# Fitting a minibinder to a BrxA family protein

The surface covered by this binder was mostly helical, with basic side chains lying beside hydrophobic ones and a little loop at its margins. It belonged to a BrxA family protein from Endozoicomonas, and the 81-residue minibinder faced it with its second and third helices.

Target sequence: MNARNWLSDLTTGSMRLRESRLIAELLLTNPDAEQWKEQIEARNLLQKSSVHTSIRVALGLRRRLEPMGPDFLKMIVSDDEVASRQLILLAVLVKSPAACHFMSDVLGEARRMYQPQIPTGAWSDFIQQHSSRVEGLEKYSESTLKKAGSNLVSMLVSTGYLGSSRSMSLQTVYPVSEVLTVIEHLGKMKNIQPHWQYLQSAMECTQ

Starting binder: MSKSLREIIEELRAVIDSGNSSKLDDALEEFLEAYSIIVNDEGDVSEEDQDIFIKILRALAAAEATGDASPLIEVIDSVLS

Modelled complex:
């Protein structure tokens, strides 16, 4: 497995709940390329200070969210922000084996051992443990790997798995029924990825 | 050290040259990731480099939507020249 596929979404951004809901709403209209450009650039749908930022963020979110399908997108735009946050995190885990295994293995072990918080350096230790198994991970700078970890931790705080990024306090989160429904649906797809077998245990923080 | 924008664009050009049109989606993802690494490692990116990024990103997205890489190749070759 190469480092780009292993890290995937973690290097490019965090949850972006507001933007994710706007992009999901746009995607549900089935926009063509001209309609997409109009909304993202001319209308500044995401309300960014530059066209560069708008294009980059919008495209990254589209690539994260659109493959999950229209039923998933409808769940994202619902009034239930708790469900929306968990579903966006699930989409990250679908794309990133690193995020998925950090949750199932690192958070899962900490929970099984009744630890009140995730240890300082848990992400860097996780990266080091995988350095021999993930081809090209050494090509990533320390700064980039740290940013990937920051993005994941930020999303874990946003969903309630962690109390704050400062404390790294471990909290119990019960996956909403929408998450379990999406995981079941993913298991029926033709292009199943090997790490998808761990999606439910990751969202439950179990091994 | 992180790759320069030019190096990333050269790698994108090589993927396109492989002739595997199903890889255009993967090439876009690689380009987005590689550019994000440059931004993270180097901080500020010049206005010239941002403009180049925007041009290539638009052309790549259009090529993915149409299945025709010819306009994308023209933009890349212009940038690399």
């Amino acid at each position: 497995m190469n480092a780009r596929n292993w890290l995937s979404d973690l290097t490019t951004g965090s949850m972006r709940l507001r933007e994710s809901r706007l992009i999901a709403e746009l995607l549900l209209t089935n926009p063509d390329a001209e309609q997409w450009k109009e909304q993202i650039e001319a209308r500044n749908l995401l309300q960014k200070s530059s066209v560069h930022t708008s294009i980059r963020v919008a495209l990254g979110l589209r690539r994260r969210l659109e493959p999950m399908g229209p039923d998933f997108l409808k769940m994202i735009v619902s009034d239930d922000e708790v469900a929306s946050r968990q579903l966006i995190l699930l989409a990250v885990l679908v794309k990133s084996p690193a995020a998925c295994h950090f949750m199932s293995d690192v958070l899962g072990e900490a929970r099984r051992m009744y630890q009140p918080q995730i240890p300082t350096g848990a992400w860097s230790d996780f990266i080091q443990q995988h350095s021999s198994r993930v081809e090209g991970l050494e090509k990533y700078s320390e700064s980039t790997l740290k940013k990937a970890g920051s993005n994941l931790v930020s999303m874990l705080v946003s969903t309630g798995y962690l109390g704050s990024s400062r404390s790294m306090s471990l909290q119990t989160v019960y996956p909403v029924s929408e998450v379990l429904t999406v995981i079941e649906h993913l298991g029926k797809m033709k292009n199943i990825q090997p790490h998808w077998q761990y999606l439910q245990s990751a969202m439950e923080c179990t091994q | 050290m992180s790759k320069s924008l030019r190096e990333i664009i050269e790698e994108l050009r090589a993927v396109i040259d492989s002739g595997n049109s199903s890889k255009l989606d993967d090439a876009l993802e690689e380009f987005l990731e590689a550019y994000s690494i440059i931004v993270n490692d180097e901080g500020d990116v010049s206005e010239e480099d941002q403009d180049i990024f925007i041009k290539i990103l638009r052309a790549l997205a259009a090529a993915e939507a149409t299945g025709d890489a010819s306009p994308l190749i023209e933009v890349i070759d212009s940038v690399l020249s």

Nothing here was measured: the structures were computed, and the effect of each change was inferred from how the modelled interface scored. Every change was made in the binder, and each design was built on and compared with the best design so far.

## 1. I37→P

We begin in helix 2, where I37→P gave a poorer predicted binder. The isoleucine had rested against the target's Y140 and T144, and with proline no reliable pose emerged. Proline probably disturbed the helix as well as giving up that packing.

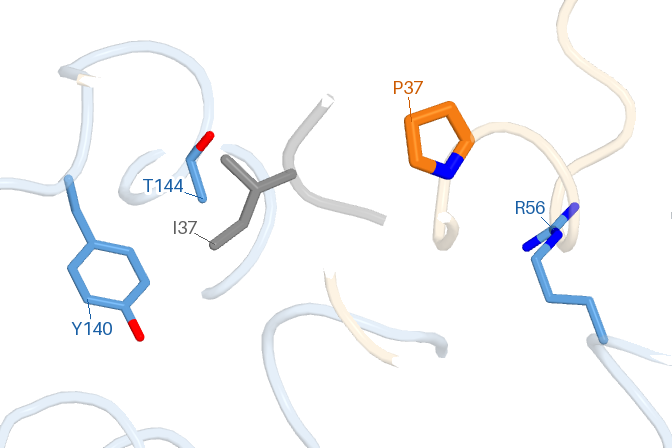
I37→P, overlaid on the earlier pose near target R56, Y140 and T144, with the old side chain gray, the new one orange and target residues blue. Throughout, dashed lines are the polar contacts of just the one model drawn; the discussion ignores those that don't recur across predictions.

## 2. D41→A and Q50→F

Predicted affinity decreased with D41→A and Q50→F together. The binder's D41 had hydrogen-bonded to target S141 and T144, which alanine's side chain cannot do, while Q50 in helix 3 had touched target H52. The new pose was uncertain, and neither change could be singled out.

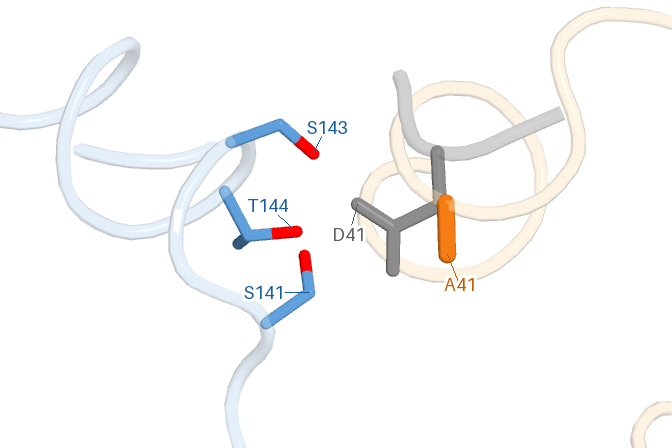
D41→A beside target S141, S143 and T144.

## 3. D25→N and L57→K

Combining D25→N with L57→K was expected to reduce affinity sharply. The binder's D25 had formed a salt bridge with target R63, and L57 had lain against target I55 and L59. Losing the acid or putting a charge on that hydrophobic patch could each explain the lack of a dependable pose.

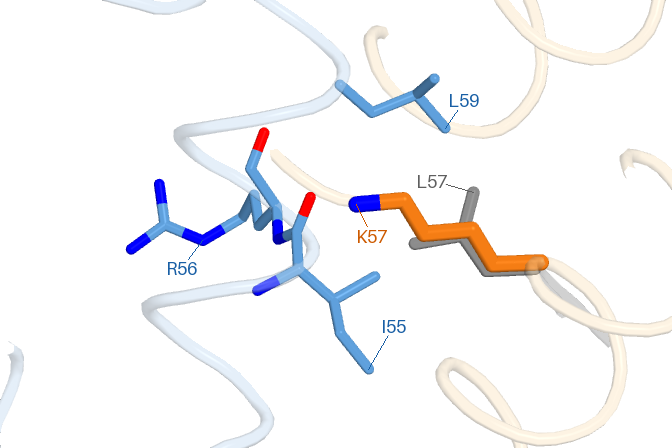
L57→K, overlaid on the earlier pose near target I55, R56 and L59.

## 4. L28→M

L28→M, in helix 2, left predicted affinity about where it was. Methionine touched target L59 and R63 just as leucine had, so either hydrophobic side chain seemed to serve. Leucine stayed.

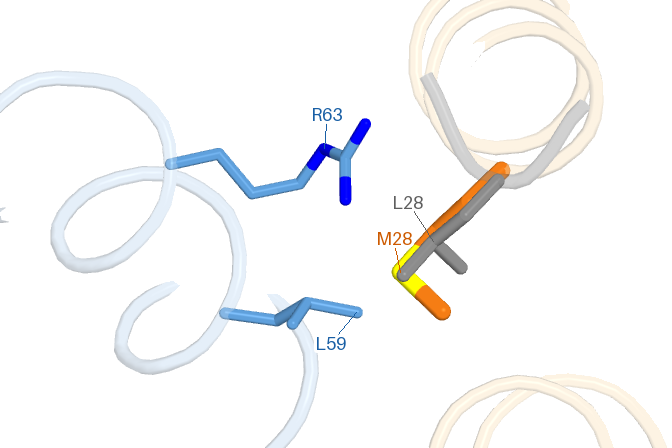
L28→M beside target L59 and R63.

## 5. L32→E and N40→S

Two helix 2 changes, L32→E and N40→S, made a poorer predicted binder. L32 had packed against target L59, and N40 against target K147. A carboxylate may have suited the leucine neighbour badly, or serine may have been too short, but the uncertain pose could not settle it.

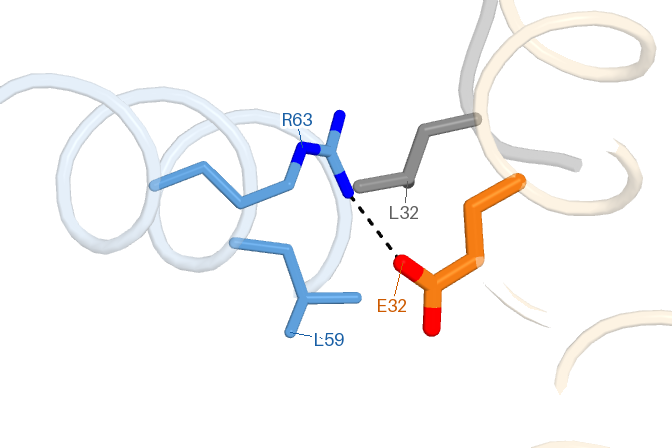
L32→E beside target L59 and R63.

## 6. I37→L

With I37→L, predicted affinity fell. The pose was again unreliable, although leucine is hydrophobic and comfortable in helices. Since proline had also lost ground, the surface at target Y140 and T144 perhaps preferred isoleucine's particular branched shape.

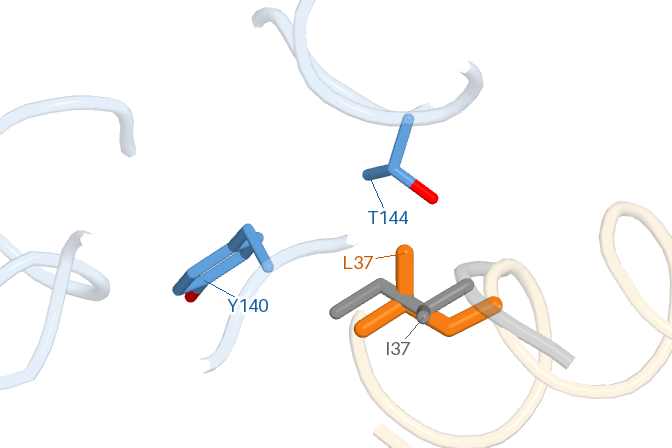
I37→L beside target Y140 and T144.

## 7. E30→N

E30→N, in helix 2, was expected to enhance affinity. Glutamate had formed a salt bridge with target R4; asparagine kept the packing and made a hydrogen bond instead. The shorter, neutral side chain may have met the arginine more comfortably. This became the best design so far.

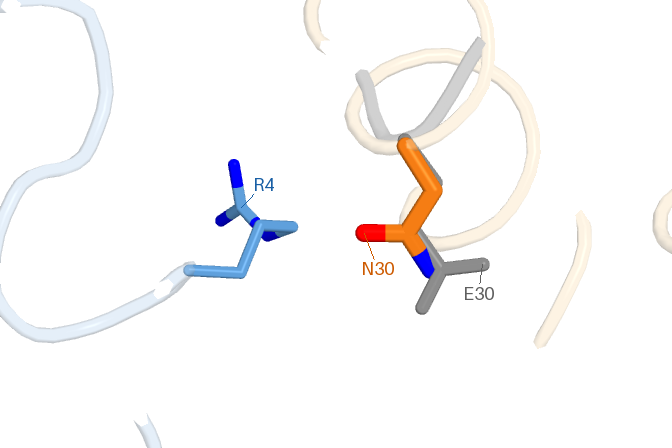
E30→N beside target R4.

## 8. S18→A and Y35→P

Pairing S18→A with Y35→P produced a much poorer predicted binder. S18, in helix 1, had no lasting contact with the target, whereas Y35 had hydrogen-bonded to target H52 and packed against H52 and R56. No trustworthy pose remained. Proline within helix 2 was the likelier cause, though it was not tested alone.

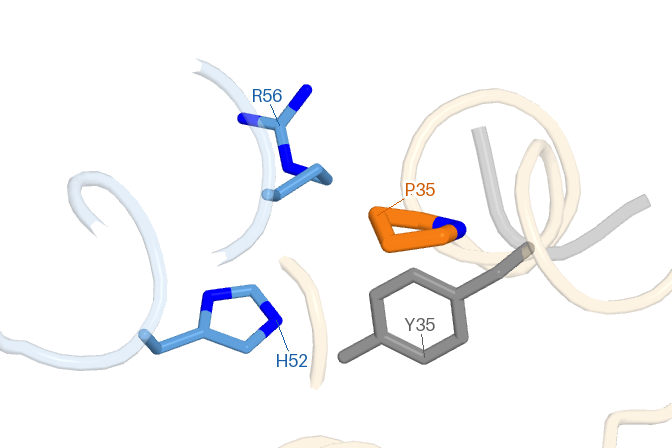
Y35→P, overlaid on the earlier pose near target H52 and R56.

## 9. L57→F

L57→F made little difference to predicted affinity. The ring covered target I55 and L59 as leucine had, while the binder's L32 lost touch with L59. There seemed to be room for a larger hydrophobic group but no reward for it, and leucine was kept.

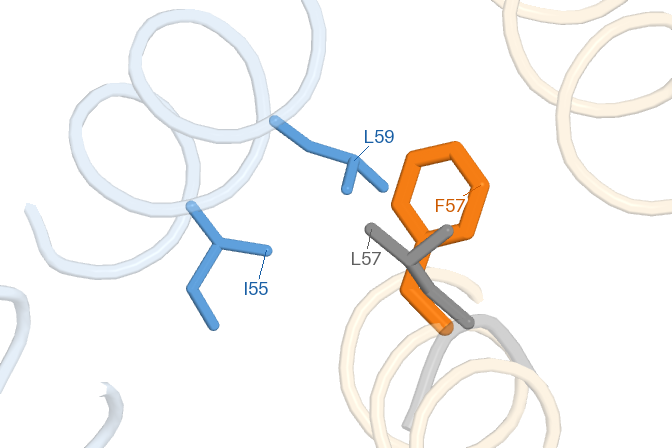
L57→F beside target I55 and L59.

## 10. R58→N

In helix 3, R58→N lowered predicted affinity. Arginine had formed a salt bridge with target E41 despite lying near the positive target K37. Asparagine made no persistent contact, suggesting that the bridge was worth more than the repulsion cost.

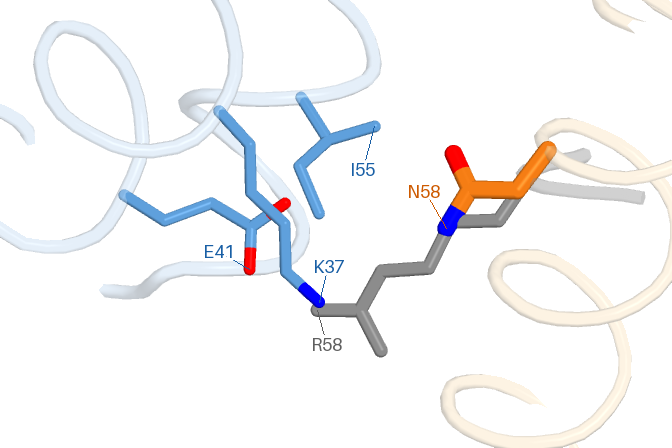
R58→N near target K37, E41 and I55.

## 11. V45→L

Predicted affinity increased greatly with V45→L, in the loop between helices 2 and 3. Neither side chain made steady contact with the target, so the effect was presumably indirect.

Elsewhere, the binder's E33 gained a hydrogen bond to target T11, and N40 one to the backbone of target S143. Binder Y35 lost target H52, I37 lost target T144, and E29 came near the like-charged target D9. The loop may have reseated the helices, though these mixed shifts hardly explained so large a gain. L45 joined N30 in the best design so far.

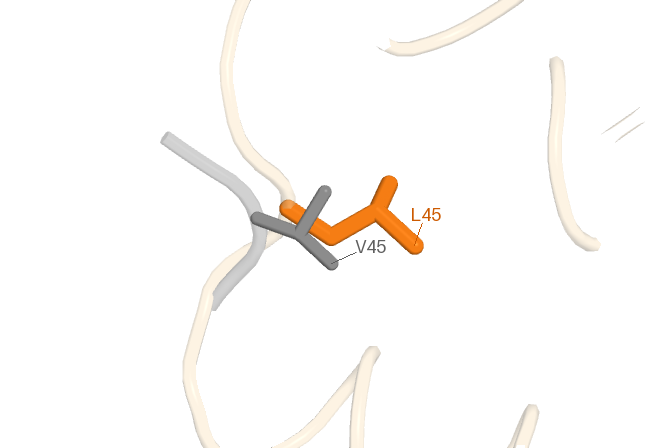
V45→L, with no target residue close enough to draw.

## 12. Y35→E

Y35→E was expected to reduce affinity substantially. Glutamate replaced the ring's packing against target R56 with a salt bridge, but the binder's D25 lost its bridge to target R63, and D51 its hydrogen bond to target H52. Even with a new bridge from binder E64 to R63, charge pairing appeared a poor substitute for the aromatic ring.

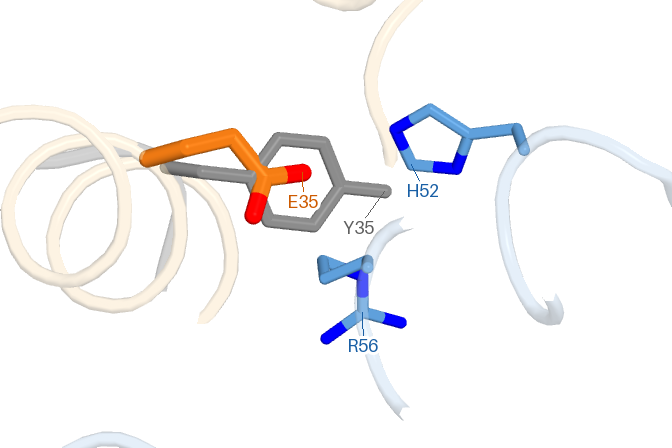
Y35→E beside target H52 and R56.

## 13. I54→V and R58→K

Together, I54→V and R58→K gave a better predicted binder. Valine still touched target H52 and I55. Lysine kept the bridge to target E41, remained near target K37 and added packing against I55. The binder's L57 also reached target R56, and A61 reached target L59. Smaller side chains may have let helix 3 settle closer, but neither change could claim the credit alone. Both were carried forward.

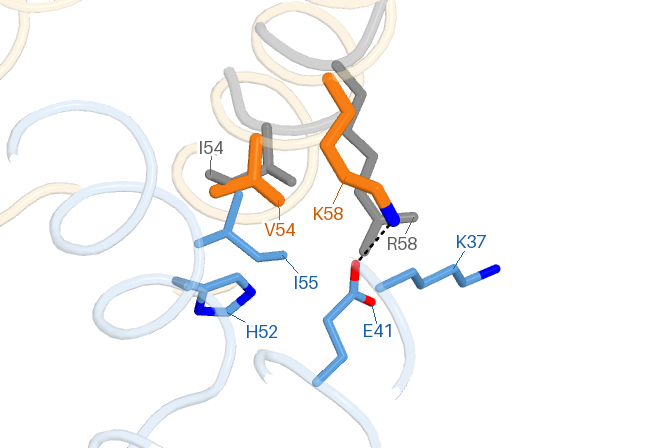
I54→V and R58→K beside target K37, E41, H52 and I55.

## 14. E64→K

Further along helix 3, E64→K decreased predicted affinity. Glutamate had only grazed target R63, but lysine put a positive charge close to it. That repulsion plausibly outweighed new packing between binder F53 and target R56.

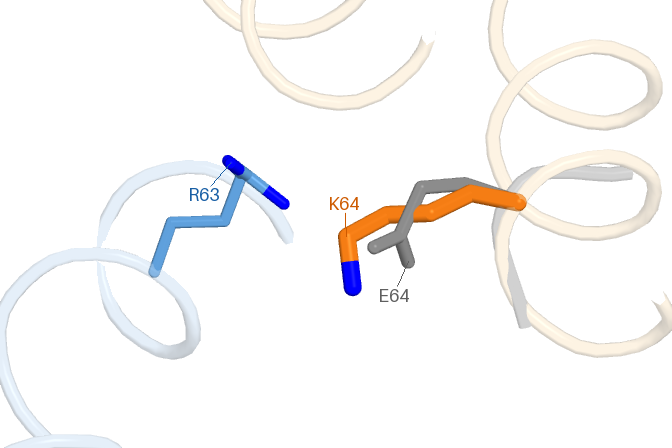
E64→K beside target R63.

## 15. L57→V

The design carrying L57→V was a far poorer predicted binder. Valine held on to target L59 but no longer reached R56. Although binder Y35 and F53 picked up target H52, binder N30, E33 and N40 lost interactions with target R4, Y140 and S143, respectively. Given that phenylalanine had been tolerated, valine was probably too small.

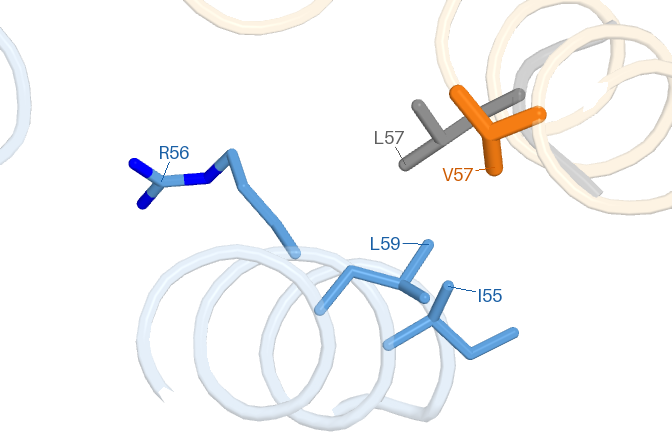
L57→V beside target I55, R56 and L59.

## 16. V54→Y

Predicted affinity dropped steeply with V54→Y. Tyrosine kept the packing against target H52 and I55, added R56, and hydrogen-bonded to R56 and the H52 backbone. The binder's D51 lost its hydrogen bond to H52. The contacts did not explain such a fall; perhaps the ring crowded a site suited to valine or isoleucine.

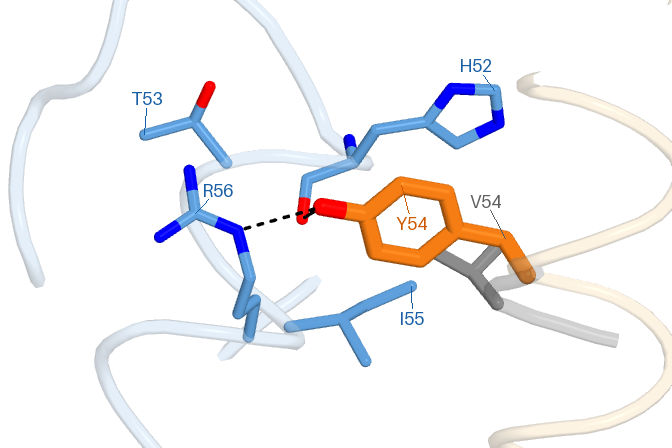
V54→Y beside target H52, T53, I55 and R56.

## 17. E29→D and Q50→E

E29→D with Q50→E was about equally good as a predicted binder. Aspartate kept the bridges to target R63 and K95 and escaped target D9, but lost its packing against R4. Binder E50 traded a hydrogen bond to target H52 for a bridge to R56. Gains and losses may have cancelled, and neither change was kept.

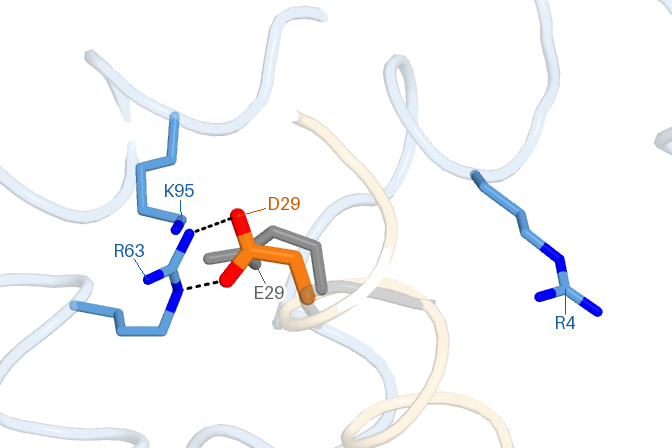
E29→D near target R4, R63 and K95.

## 18. S36→A

With S36→A, in helix 2, predicted affinity held roughly steady. Alanine sat against target T12 as serine had, so the hydroxyl seemed dispensable. Serine remained.

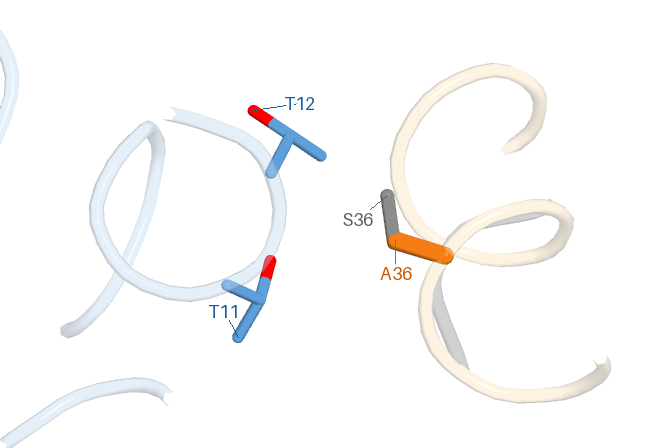
S36→A beside target T11 and T12.

## What the predictions favored

The best design overall came from design 13 and carried E30→N, V45→L, I54→V and R58→K. It was a far better predicted binder than the start, with a confidently modelled interface.

Final binder: MSKSLREIIEELRAVIDSGNSSKLDDALENFLEAYSIIVNDEGDLSEEDQDIFVKILKALAAAEATGDASPLIEVIDSVLS

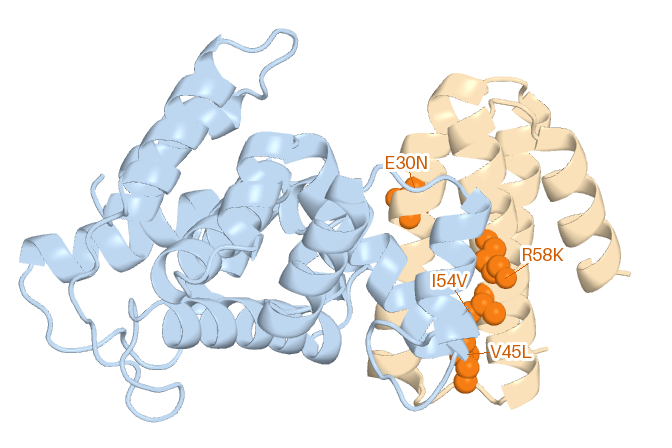
The whole final complex, with the target pale blue, the binder pale orange and side chains that differ from the start as orange spheres.

Against target H52, I55, R56 and L59, the predictions favored hydrophobic side chains of the right size: leucine or phenylalanine at binder position 57, a compact branched residue at 54 and tyrosine at 35, alongside L32. They also favored isoleucine at 37 against target Y140, and leucine in the binder's loop at 45.

Around that core, they favored a long positive side chain at binder position 58 for target E41, and asparagine at 30 for target R4. The binder's acids at 25 and 29 paired with target R63, and E33, N40 and D41 hydrogen-bonded to target T11, Y140, S141, S143 and T144, though none of these binder positions was tested alone.

The predictions argued against proline in helix 2, a positive charge beside target R63, a small residue at binder position 57 and a bulky one at 54. A new salt bridge or hydrogen bond was not enough to raise predicted affinity when it came at the cost of a well-fitting side chain.